# Reading an antibody interface with a DUF2203 family protein

Our target is a DUF2203 family protein from a Planctomycetota bacterium, possibly just one domain of it. Structures and outcomes here are all computed: a prediction, not an assay, decides each verdict.

Target sequence: MITKSYDRRQASSLIPLLRSLAIEVQERAAEIERLEWLQEELAKTERAHKQELAELRAQIACHKLELRRTRLEIEALGCEVEHKGVLMIRIPSHRRSGREAFAWRIDQPNRLTDVADSAA

Starting antibody Fv: VH: QVQLQQSGPEVVKPGASVKMSCKASGYTFTYDVIHWVRQKPGQGLDWIGYIIIGLGATDYDEKFKGKATLTSDTSTSTAYMELSSLRSEDTAVYYCAREGDGFGKSWFFSYWGQGTLVTVSS VL: DIVMTQSPDSLAVSLGERVTMNCKSSQSILSEKVGGYRLAWYQQKPGQSPKLLIYWASERASGVPDRFSGSGSGTDFTLTISSVQAEDVAVYYCQQNYKGYTFGGGTKLEIK

Here is the predicted structure of the unmutated complex.
């Protein structure tokens, strides 16, 4: 993990920024899904669509690049994006030598939960 | 601003066919997806199918296969739905809807037409 | 096919009350790549076309008041109106778009 860790007050103050970044992660991932679906629809046609397929590949690559940049911004805060169901961000905590963290979920934007170690 | 304008109401006899239109105006994207939804009087919403304008690719809910036919005219940004072999239980409002623009709004129906009432009466 | 089941069929509440309505999918509608549920909520006021309220289970569409919120986990989803206003009289439909497109049966909201 990165050198940063947070108490609950500090983690709560990150929420507006983390929410903005998490929404961008979700939106970029959704657009990639749409473009991949469109590639599948084009592949079902009998006509050759080489130019359209190349354009879709370039758009997908662009969104993947931007998605990576957004994930790196989250990581620069010392946080990690985890996908245990809905999009969730793990925020490192001071509490026990960095073994504990806070979890923030995109669908519960005003709530931080404690992440206990695996012994729990 | 995307707007969807649907054709006017239709009164038809059992056994007839009807073809209705949904014209998109305002800002549109290549490969817009237009969905069609039925609402019988006093009832909920039923998804019929979609068409991808520009490609002409379609998909239908199973219960509307053979009943509904979706087509489009890319040059006018217009989607069409034809309903065949109409019966009294096909009396309903038929909506067109368009997916949202960009970043995370695909598959969600952000824009809706005003609906076309089809009345099937003897 | 994914079945969407809404409850209750109807609600009658006083102005300013908190309202919760439920939607259940018959199977998972989670997009793991996106980290979100393929679930929408639509509002249909009397005599009007449906209007998108919530997408990805919890995101408010543009122009939707803060009193509307969506949540859910697994196959159970909830639409909440924190303080009901007169203009909220409508039928509320959930919809999955994970495999095909399926609406729930609707929940009718009325004011006492």
């Amino acid at each position: 993990m990165i050198t940063k860790s947070y108490d609950r007050r500090q983690a709560s103050s990150l929420i507006p920024l983390l929410r903005s970044l998490a929404i961008e992660v979700q939106e970029r991932a959704a657009e990639i899904e749409r473009l991949e679906w469109l590639q599948e629809e084009l592949a079902k046609t009998e006509r050759a669509h080489k130019q359209e397929l190349a354009e879709l590949r370039a758009q997908i690559a662009c969104h993947k690049l931007e998605l990576r940049r957004t994930r790196l911004e989250i990581e620069a805060l010392g946080c990690e994006v985890e996908h245990k169901g809905v999009l969730m961000i793990r925020i490192p905590s001071h509490r026990r030598s960095g073994r504990e963290a806070f979890a923030w979920r995109i669908d519960q934007p005003n709530r931080l939960t404690d992440v206990a170690d695996s012994a729990a | 601003q995307v707007q969807l304008q649907q054709s006017g109401p239709e009164v038809v006899k059992p056994g007839a066919s009807v073809k209705m239109s949904c014209k998109a105006s305002g800002y549109t994207f290549t490969y817009d997806v237009i969905h069609w939804v039925r609402q019988k009087p006093g009832q909920g919403l039923d998804w019929i199918g979609y068409i991808i304008i520009g490609l002409g690719a379609t998909d239908y809910d199973e219960k509307f296969k053979g009943k509904a036919t979706l087509t489009s005219d890319t040059s006018t940004s217009t989607a069409y739905m034809e309903l065949s072999s109409l019966r009294s239980e096909d009396t309903a409002v038929y909506y067109c809807a368009r997916e949202g623009d960009g970043f995370g709004k695909s598959w969600f129906f952000s824009y809706w037409g005003q609906g076309t009432l089809v009345t099937v009466s003897s | 096919d994914i079945v969407m089941t809404q409850s209750p069929d109807s609600l009658a509440v006083s102005l300013g009350e908190r309202v919760t309505m439920n939607c259940k999918s018959s199977q998972s509608i989670l997009s793991e790549k996106v980290g979100g549920y393929r679930l929408a909520w639509y509002q249909q006021k009397p005599g009007q076309s449906p209007k998108l309220l919530i997408y990805w289970a919890s995101e408010r569409a543009s122009g939707v008041p803060d009193r509307f919120s969506g949540s859910g986990s697994g196959t159970d989803f909830t639409l909440t109106i924190s303080s009901v206003q007169a203009e909220d009289v409508a039928v509320y439909y959930c919809q999955q778009n994970y495999k095909g497109y399926t609406f729930g049966g609707g929940t009718k909201l009325e004011i006492k």

Numbering runs sequentially along each chain. Heavy-chain V33, Y50 and I52 gather around target W37, while CDR-H3 lies against the helical stretch from target E27 to R34. In CDR-L1, light-chain K33 and R38 form salt bridges with target E36 and E33, and light-chain G35 hydrogen-bonds, backbone to backbone, with target loop residue L87.

Each mutant is compared with the parent sequence, meaning the best design so far.

## Mutant 1

The model estimates that heavy-chain F103→L with light-chain V34→G diminishes binding. Leucine keeps target E27 and gains E31 but loses R28 and H63. Glycine gives up valine's packing against target Q26, A29 and A30, and the neighboring backbone bond to L87 disappears. Both swaps shrink a side chain, and either could be responsible.

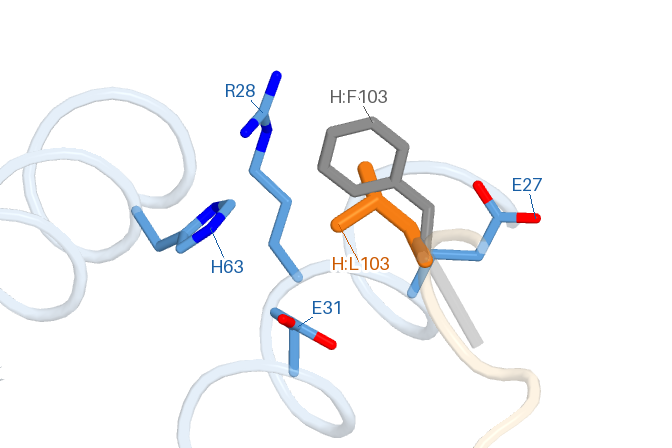
Heavy-chain F103→L near target E27, R28, E31 and H63, with the old side chain gray, the new one orange and the target blue. Only one of the repeated predictions is pictured each time, with dashes for its possible hydrogen bonds; the text goes by what most predictions agree on, which may be fewer bonds.

## Mutant 2

Light-chain G36→D probably leaves the antibody binding much less tightly, according to the prediction. Glycine only grazes target Q26, and the mutant has no reliable pose to inspect. A charged side chain may be hard to accommodate here.

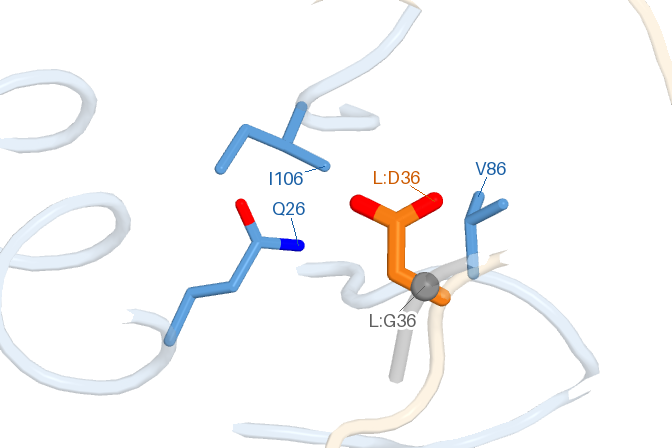
Light-chain G36→D, laid onto the parent's pose, with target Q26, V86 and I106.

## Mutant 3

For heavy-chain G104→A with light-chain Y37→M, the model expects binding to fall sharply. Alanine packs against target E27, which glycine only brushed. Methionine, however, finds no lasting contact, whereas tyrosine rested on target V86. Losing that ring is the likelier cause, though the swaps are not separated.

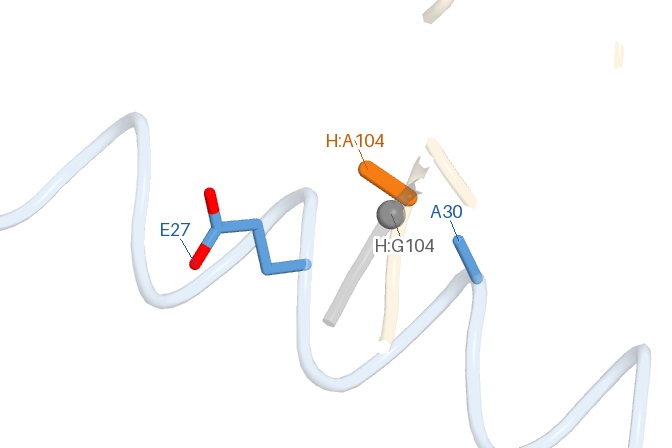
Heavy-chain G104→A beside target E27 and A30.

## Mutant 4

The antibody is changed by heavy-chain L55→Y and S106→R. What follows for predicted binding is enhancement. In CDR-H2, tyrosine keeps target L42 and trades E41 for H49 and E52. Arginine packs against target R34, as serine did, and adds a salt bridge to E31. Longer reach and charge pairing plausibly outweigh the repulsion from R34. Both swaps enter the parent sequence.

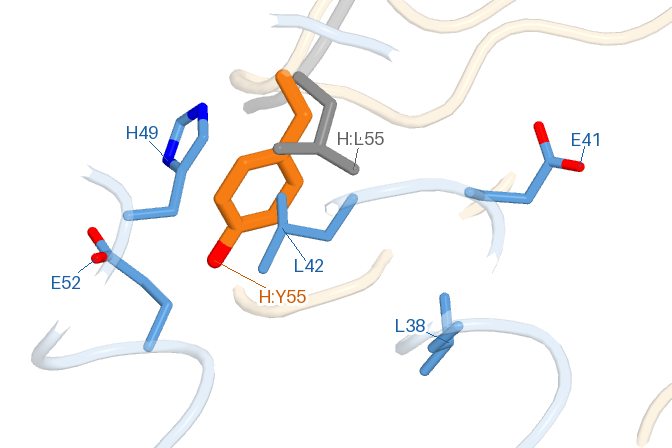
Heavy-chain L55→Y among target L38, E41, L42, H49 and E52.

## Mutant 5

Heavy-chain Y31→T with V33→F is predicted to be unfavorable. Threonine loses tyrosine's contacts with target L38 and L56. Phenylalanine extends from target W37 to R34 and L38, but heavy-chain I52 loses W37 and E41. The large ring may crowd its neighbor out.

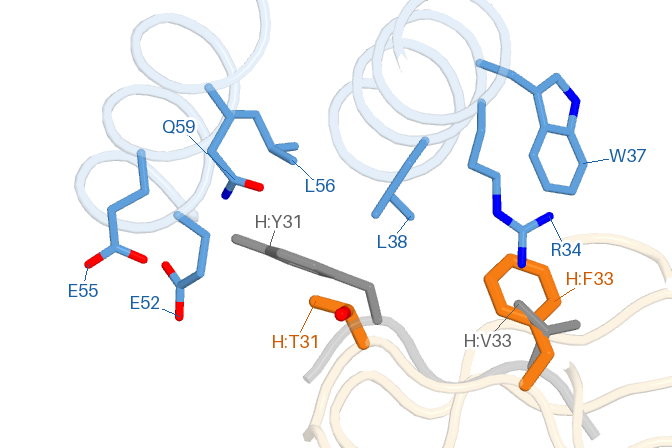
Heavy-chain Y31→T and V33→F near target R34, W37, L38 and L56.

## Mutant 6

Heavy-chain Y31→W and V33→H, with light-chain V34→T, make predicted binding far weaker. The parent's residues touch target L38 and L56, W37, and Q26, A29 and A30, respectively. Both valines become more polar, which may spoil their packing, but without a dependable pose the contacts cannot explain the result.

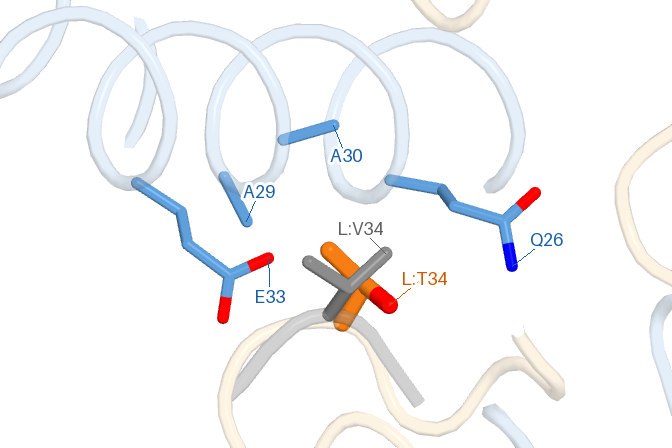
Light-chain V34→T, laid onto the parent's pose, with target Q26, A29, A30 and E33.

## Mutant 7

The model estimates that heavy-chain V33→I with F103→Y leaves binding about the same. Isoleucine still meets target W37. Tyrosine keeps target E27, E31 and H63 and adds R28. Each swap preserves its side chain's character, which probably explains the tolerance. The parent stays.

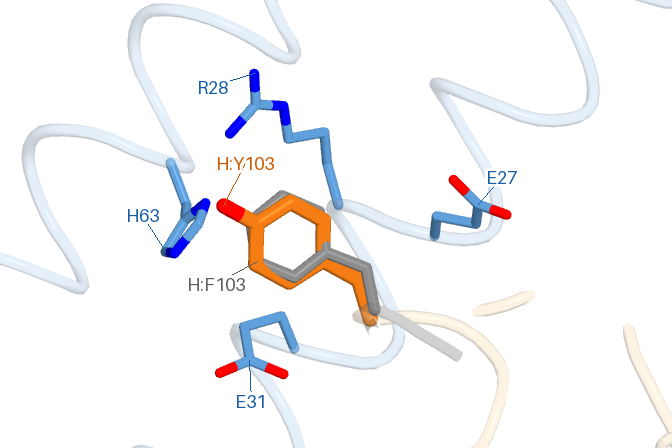
Heavy-chain F103→Y with target E27, R28, E31 and H63.

## Mutant 8

Light-chain G35→M, G36→A and E59→N probably leave the antibody binding more tightly, by the model's estimate. Methionine loses glycine's backbone bond to target Q26, keeps the one to L87, and packs against V81, V86 and L87. Alanine still only skims Q26, and asparagine drops glutamate's faint contacts with target R19 and I106. Covering the hydrophobic loop is an attractive explanation, although no swap is tested alone. All three are carried forward.

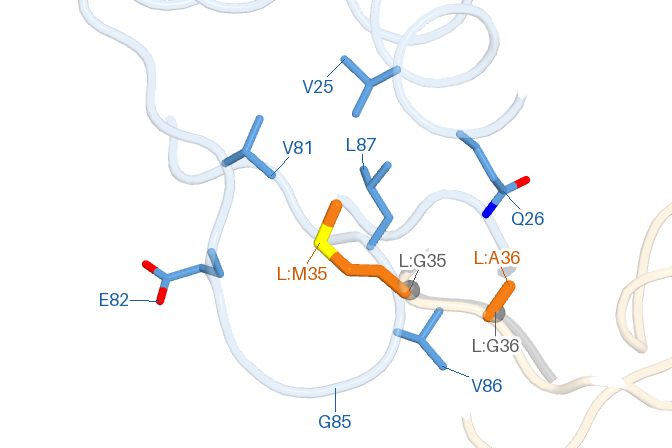
Light-chain G35→M and G36→A near target Q26, V81, V86 and L87.

## Mutant 9

For heavy-chain G104→L, the model expects binding to rise. Glycine hardly touched target E27 and A30, whereas leucine packs against Q26 and E27. Elsewhere, heavy-chain Y50 gains a hydrogen bond to target W37, and heavy-chain W107 gains packing on target E33. This lone swap apparently fills unused space, since even polar residues offer carbon atoms to pack against. It joins the parent sequence.

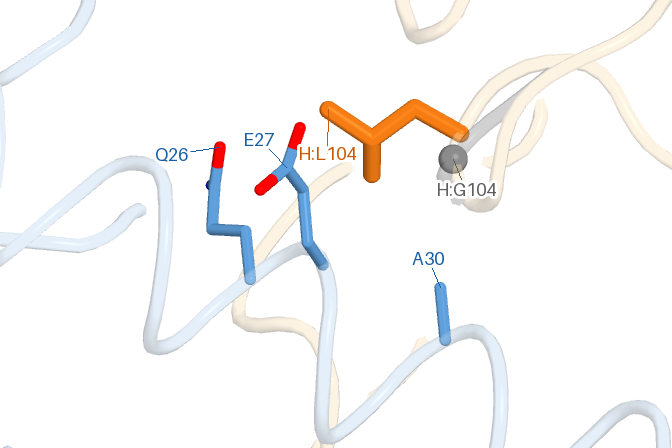
Heavy-chain G104→L beside target Q26, E27 and A30.

## Mutant 10

The swaps are heavy-chain F103→Y and L104→Y, plus light-chain M35→I. The predicted consequence for binding is impairment. Heavy-chain Y103 keeps the same partners, while Y104 adds target A30 and a hydrogen bond to Q26. Isoleucine gains target H83, V86 and a backbone bond to Q26, but loses V81 and the backbone bond to L87. Light-chain Y37 also shifts from target V86 to G85. A disturbed hold on the loop may outweigh the new contacts.

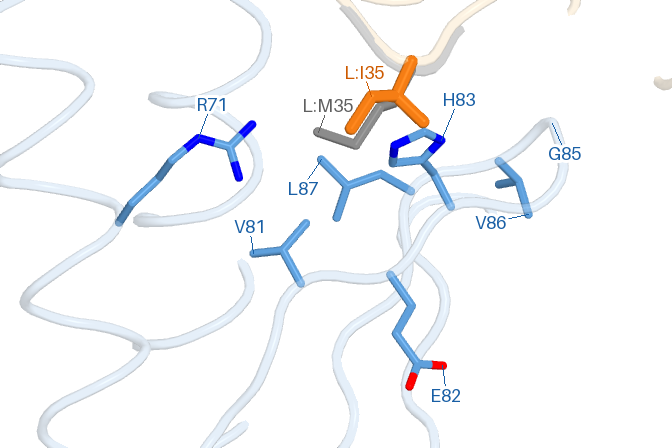
Light-chain M35→I near target V81, H83, V86 and L87.

## Mutant 11

Heavy-chain E99→S and F109→P, with light-chain K33→L, have no clear predicted effect. Salt bridges from heavy-chain E99 to target R34 and from light-chain K33 to target E36 both vanish. Heavy-chain position 109 has no stable contact either way. Leucine packs against target A29, I32 and E33, and heavy-chain W107 gains a hydrogen bond to the backbone of target A30. These gains may compensate, or the bridges may contribute little. The parent is retained.

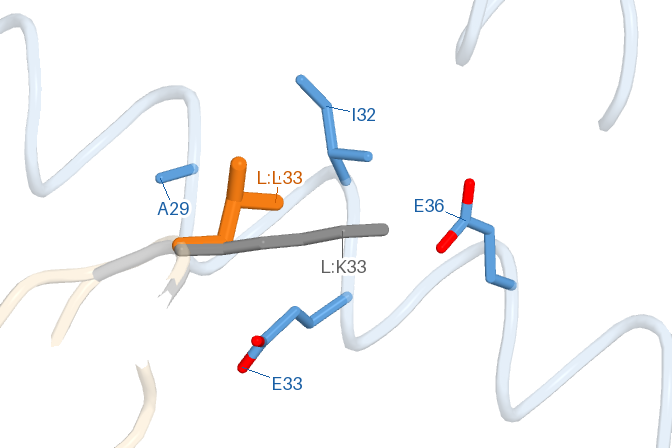
Light-chain K33→L with target A29, I32, E33 and E36.

## Mutant 12

Heavy-chain F103→L with R106→E makes predicted binding weaker. Leucine holds target E27 but loses E31 and H63. The charge reversal creates a salt bridge to target R34, yet gives up a backbone bond to it and replaces the E31 bridge with like charges. Either swap could hurt, and F103→L has now appeared in two poorer mutants.

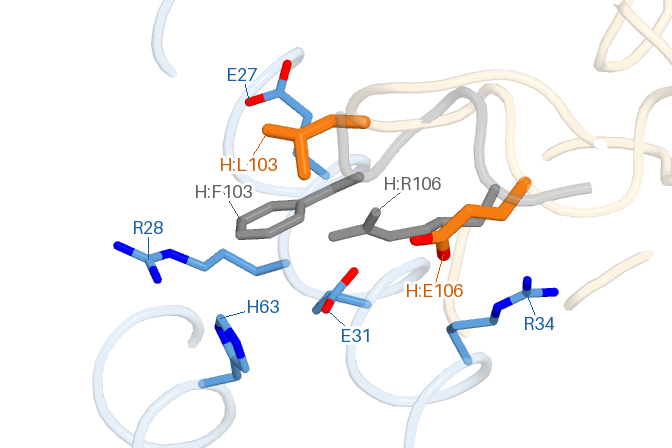
Heavy-chain F103→L and R106→E with target E27, R28, E31, R34 and H63.

## Mutant 13

The model estimates that heavy-chain I52→T does not appreciably change binding. The smaller threonine, also β-branched, keeps target W37 and E41 and loses L38, suggesting that this last contact is dispensable. The parent keeps isoleucine.

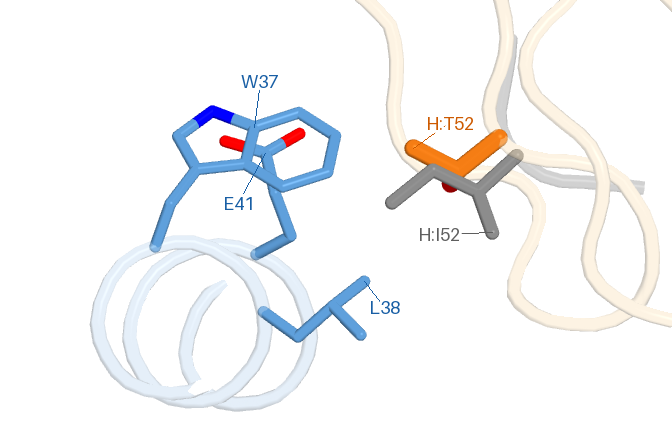
Heavy-chain I52→T beside target W37, L38 and E41.

## Mutant 14

Heavy-chain I52→W, with light-chain K33→N and M35→S, probably leaves the antibody binding less tightly in the model. Tryptophan trades target E41 for R34. Asparagine replaces the salt bridge to target E36 with a hydrogen bond to E33. Serine keeps the backbone bond to target L87 and gains V86 and a hydrogen bond to H83, but no longer reaches V81. Lost hydrophobic coverage may matter, though the other swaps cloud the reading.

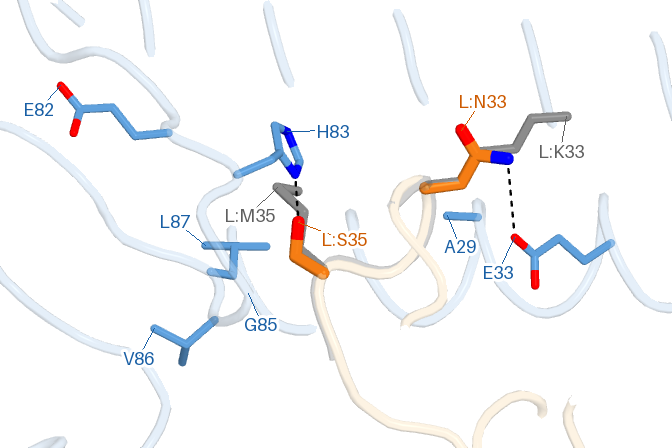
Light-chain M35→S and K33→N near target E33, H83, V86 and L87.

## The final design

The best design is mutant 9, with a confidently modelled interface and predicted binding far better than at the start. It carries heavy-chain L55→Y, G104→L and S106→R, and light-chain G35→M, G36→A and E59→N.

Final sequence: VH: QVQLQQSGPEVVKPGASVKMSCKASGYTFTYDVIHWVRQKPGQGLDWIGYIIIGYGATDYDEKFKGKATLTSDTSTSTAYMELSSLRSEDTAVYYCAREGDGFLKRWFFSYWGQGTLVTVSS VL: DIVMTQSPDSLAVSLGERVTMNCKSSQSILSEKVMAYRLAWYQQKPGQSPKLLIYWASNRASGVPDRFSGSGSGTDFTLTISSVQAEDVAVYYCQQNYKGYTFGGGTKLEIK

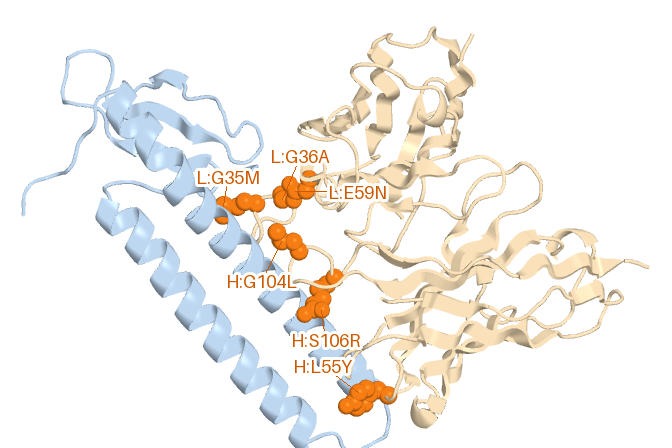
The final complex, target pale blue and antibody pale orange, with side chains that differ from the start as orange spheres.

## What this target wants

Along the target's helical surface, the predictions favor leucine at heavy-chain 104 against Q26 and E27, the only gain traced to a single swap. They also favor an aromatic ring at heavy-chain 103 reaching target H63, and arginine at 106 facing target E31, introduced together with tyrosine at 55 near target L42 and E52. Around target W37, modest side chains fit: valine or isoleucine at heavy-chain 33, and isoleucine or threonine at 52.

At the target loop, the predictions favor methionine at light-chain 35, reaching V81 while its backbone bonds to L87, with a small residue at 36 and tyrosine at 37. Light-chain V34 covers target A29 and A30. Heavy-chain Y50 and W107 and the light-chain S31 and R38 bonds to target E33 also support the modelled interface, but are never varied.

The clearest thing to avoid is aspartate at light-chain 36. On the weaker evidence of combined swaps, the predictions also discourage large rings at heavy-chain 33 or 52, leucine at 103, glutamate at 106, and replacing heavy-chain Y31 or light-chain V34, M35 or Y37.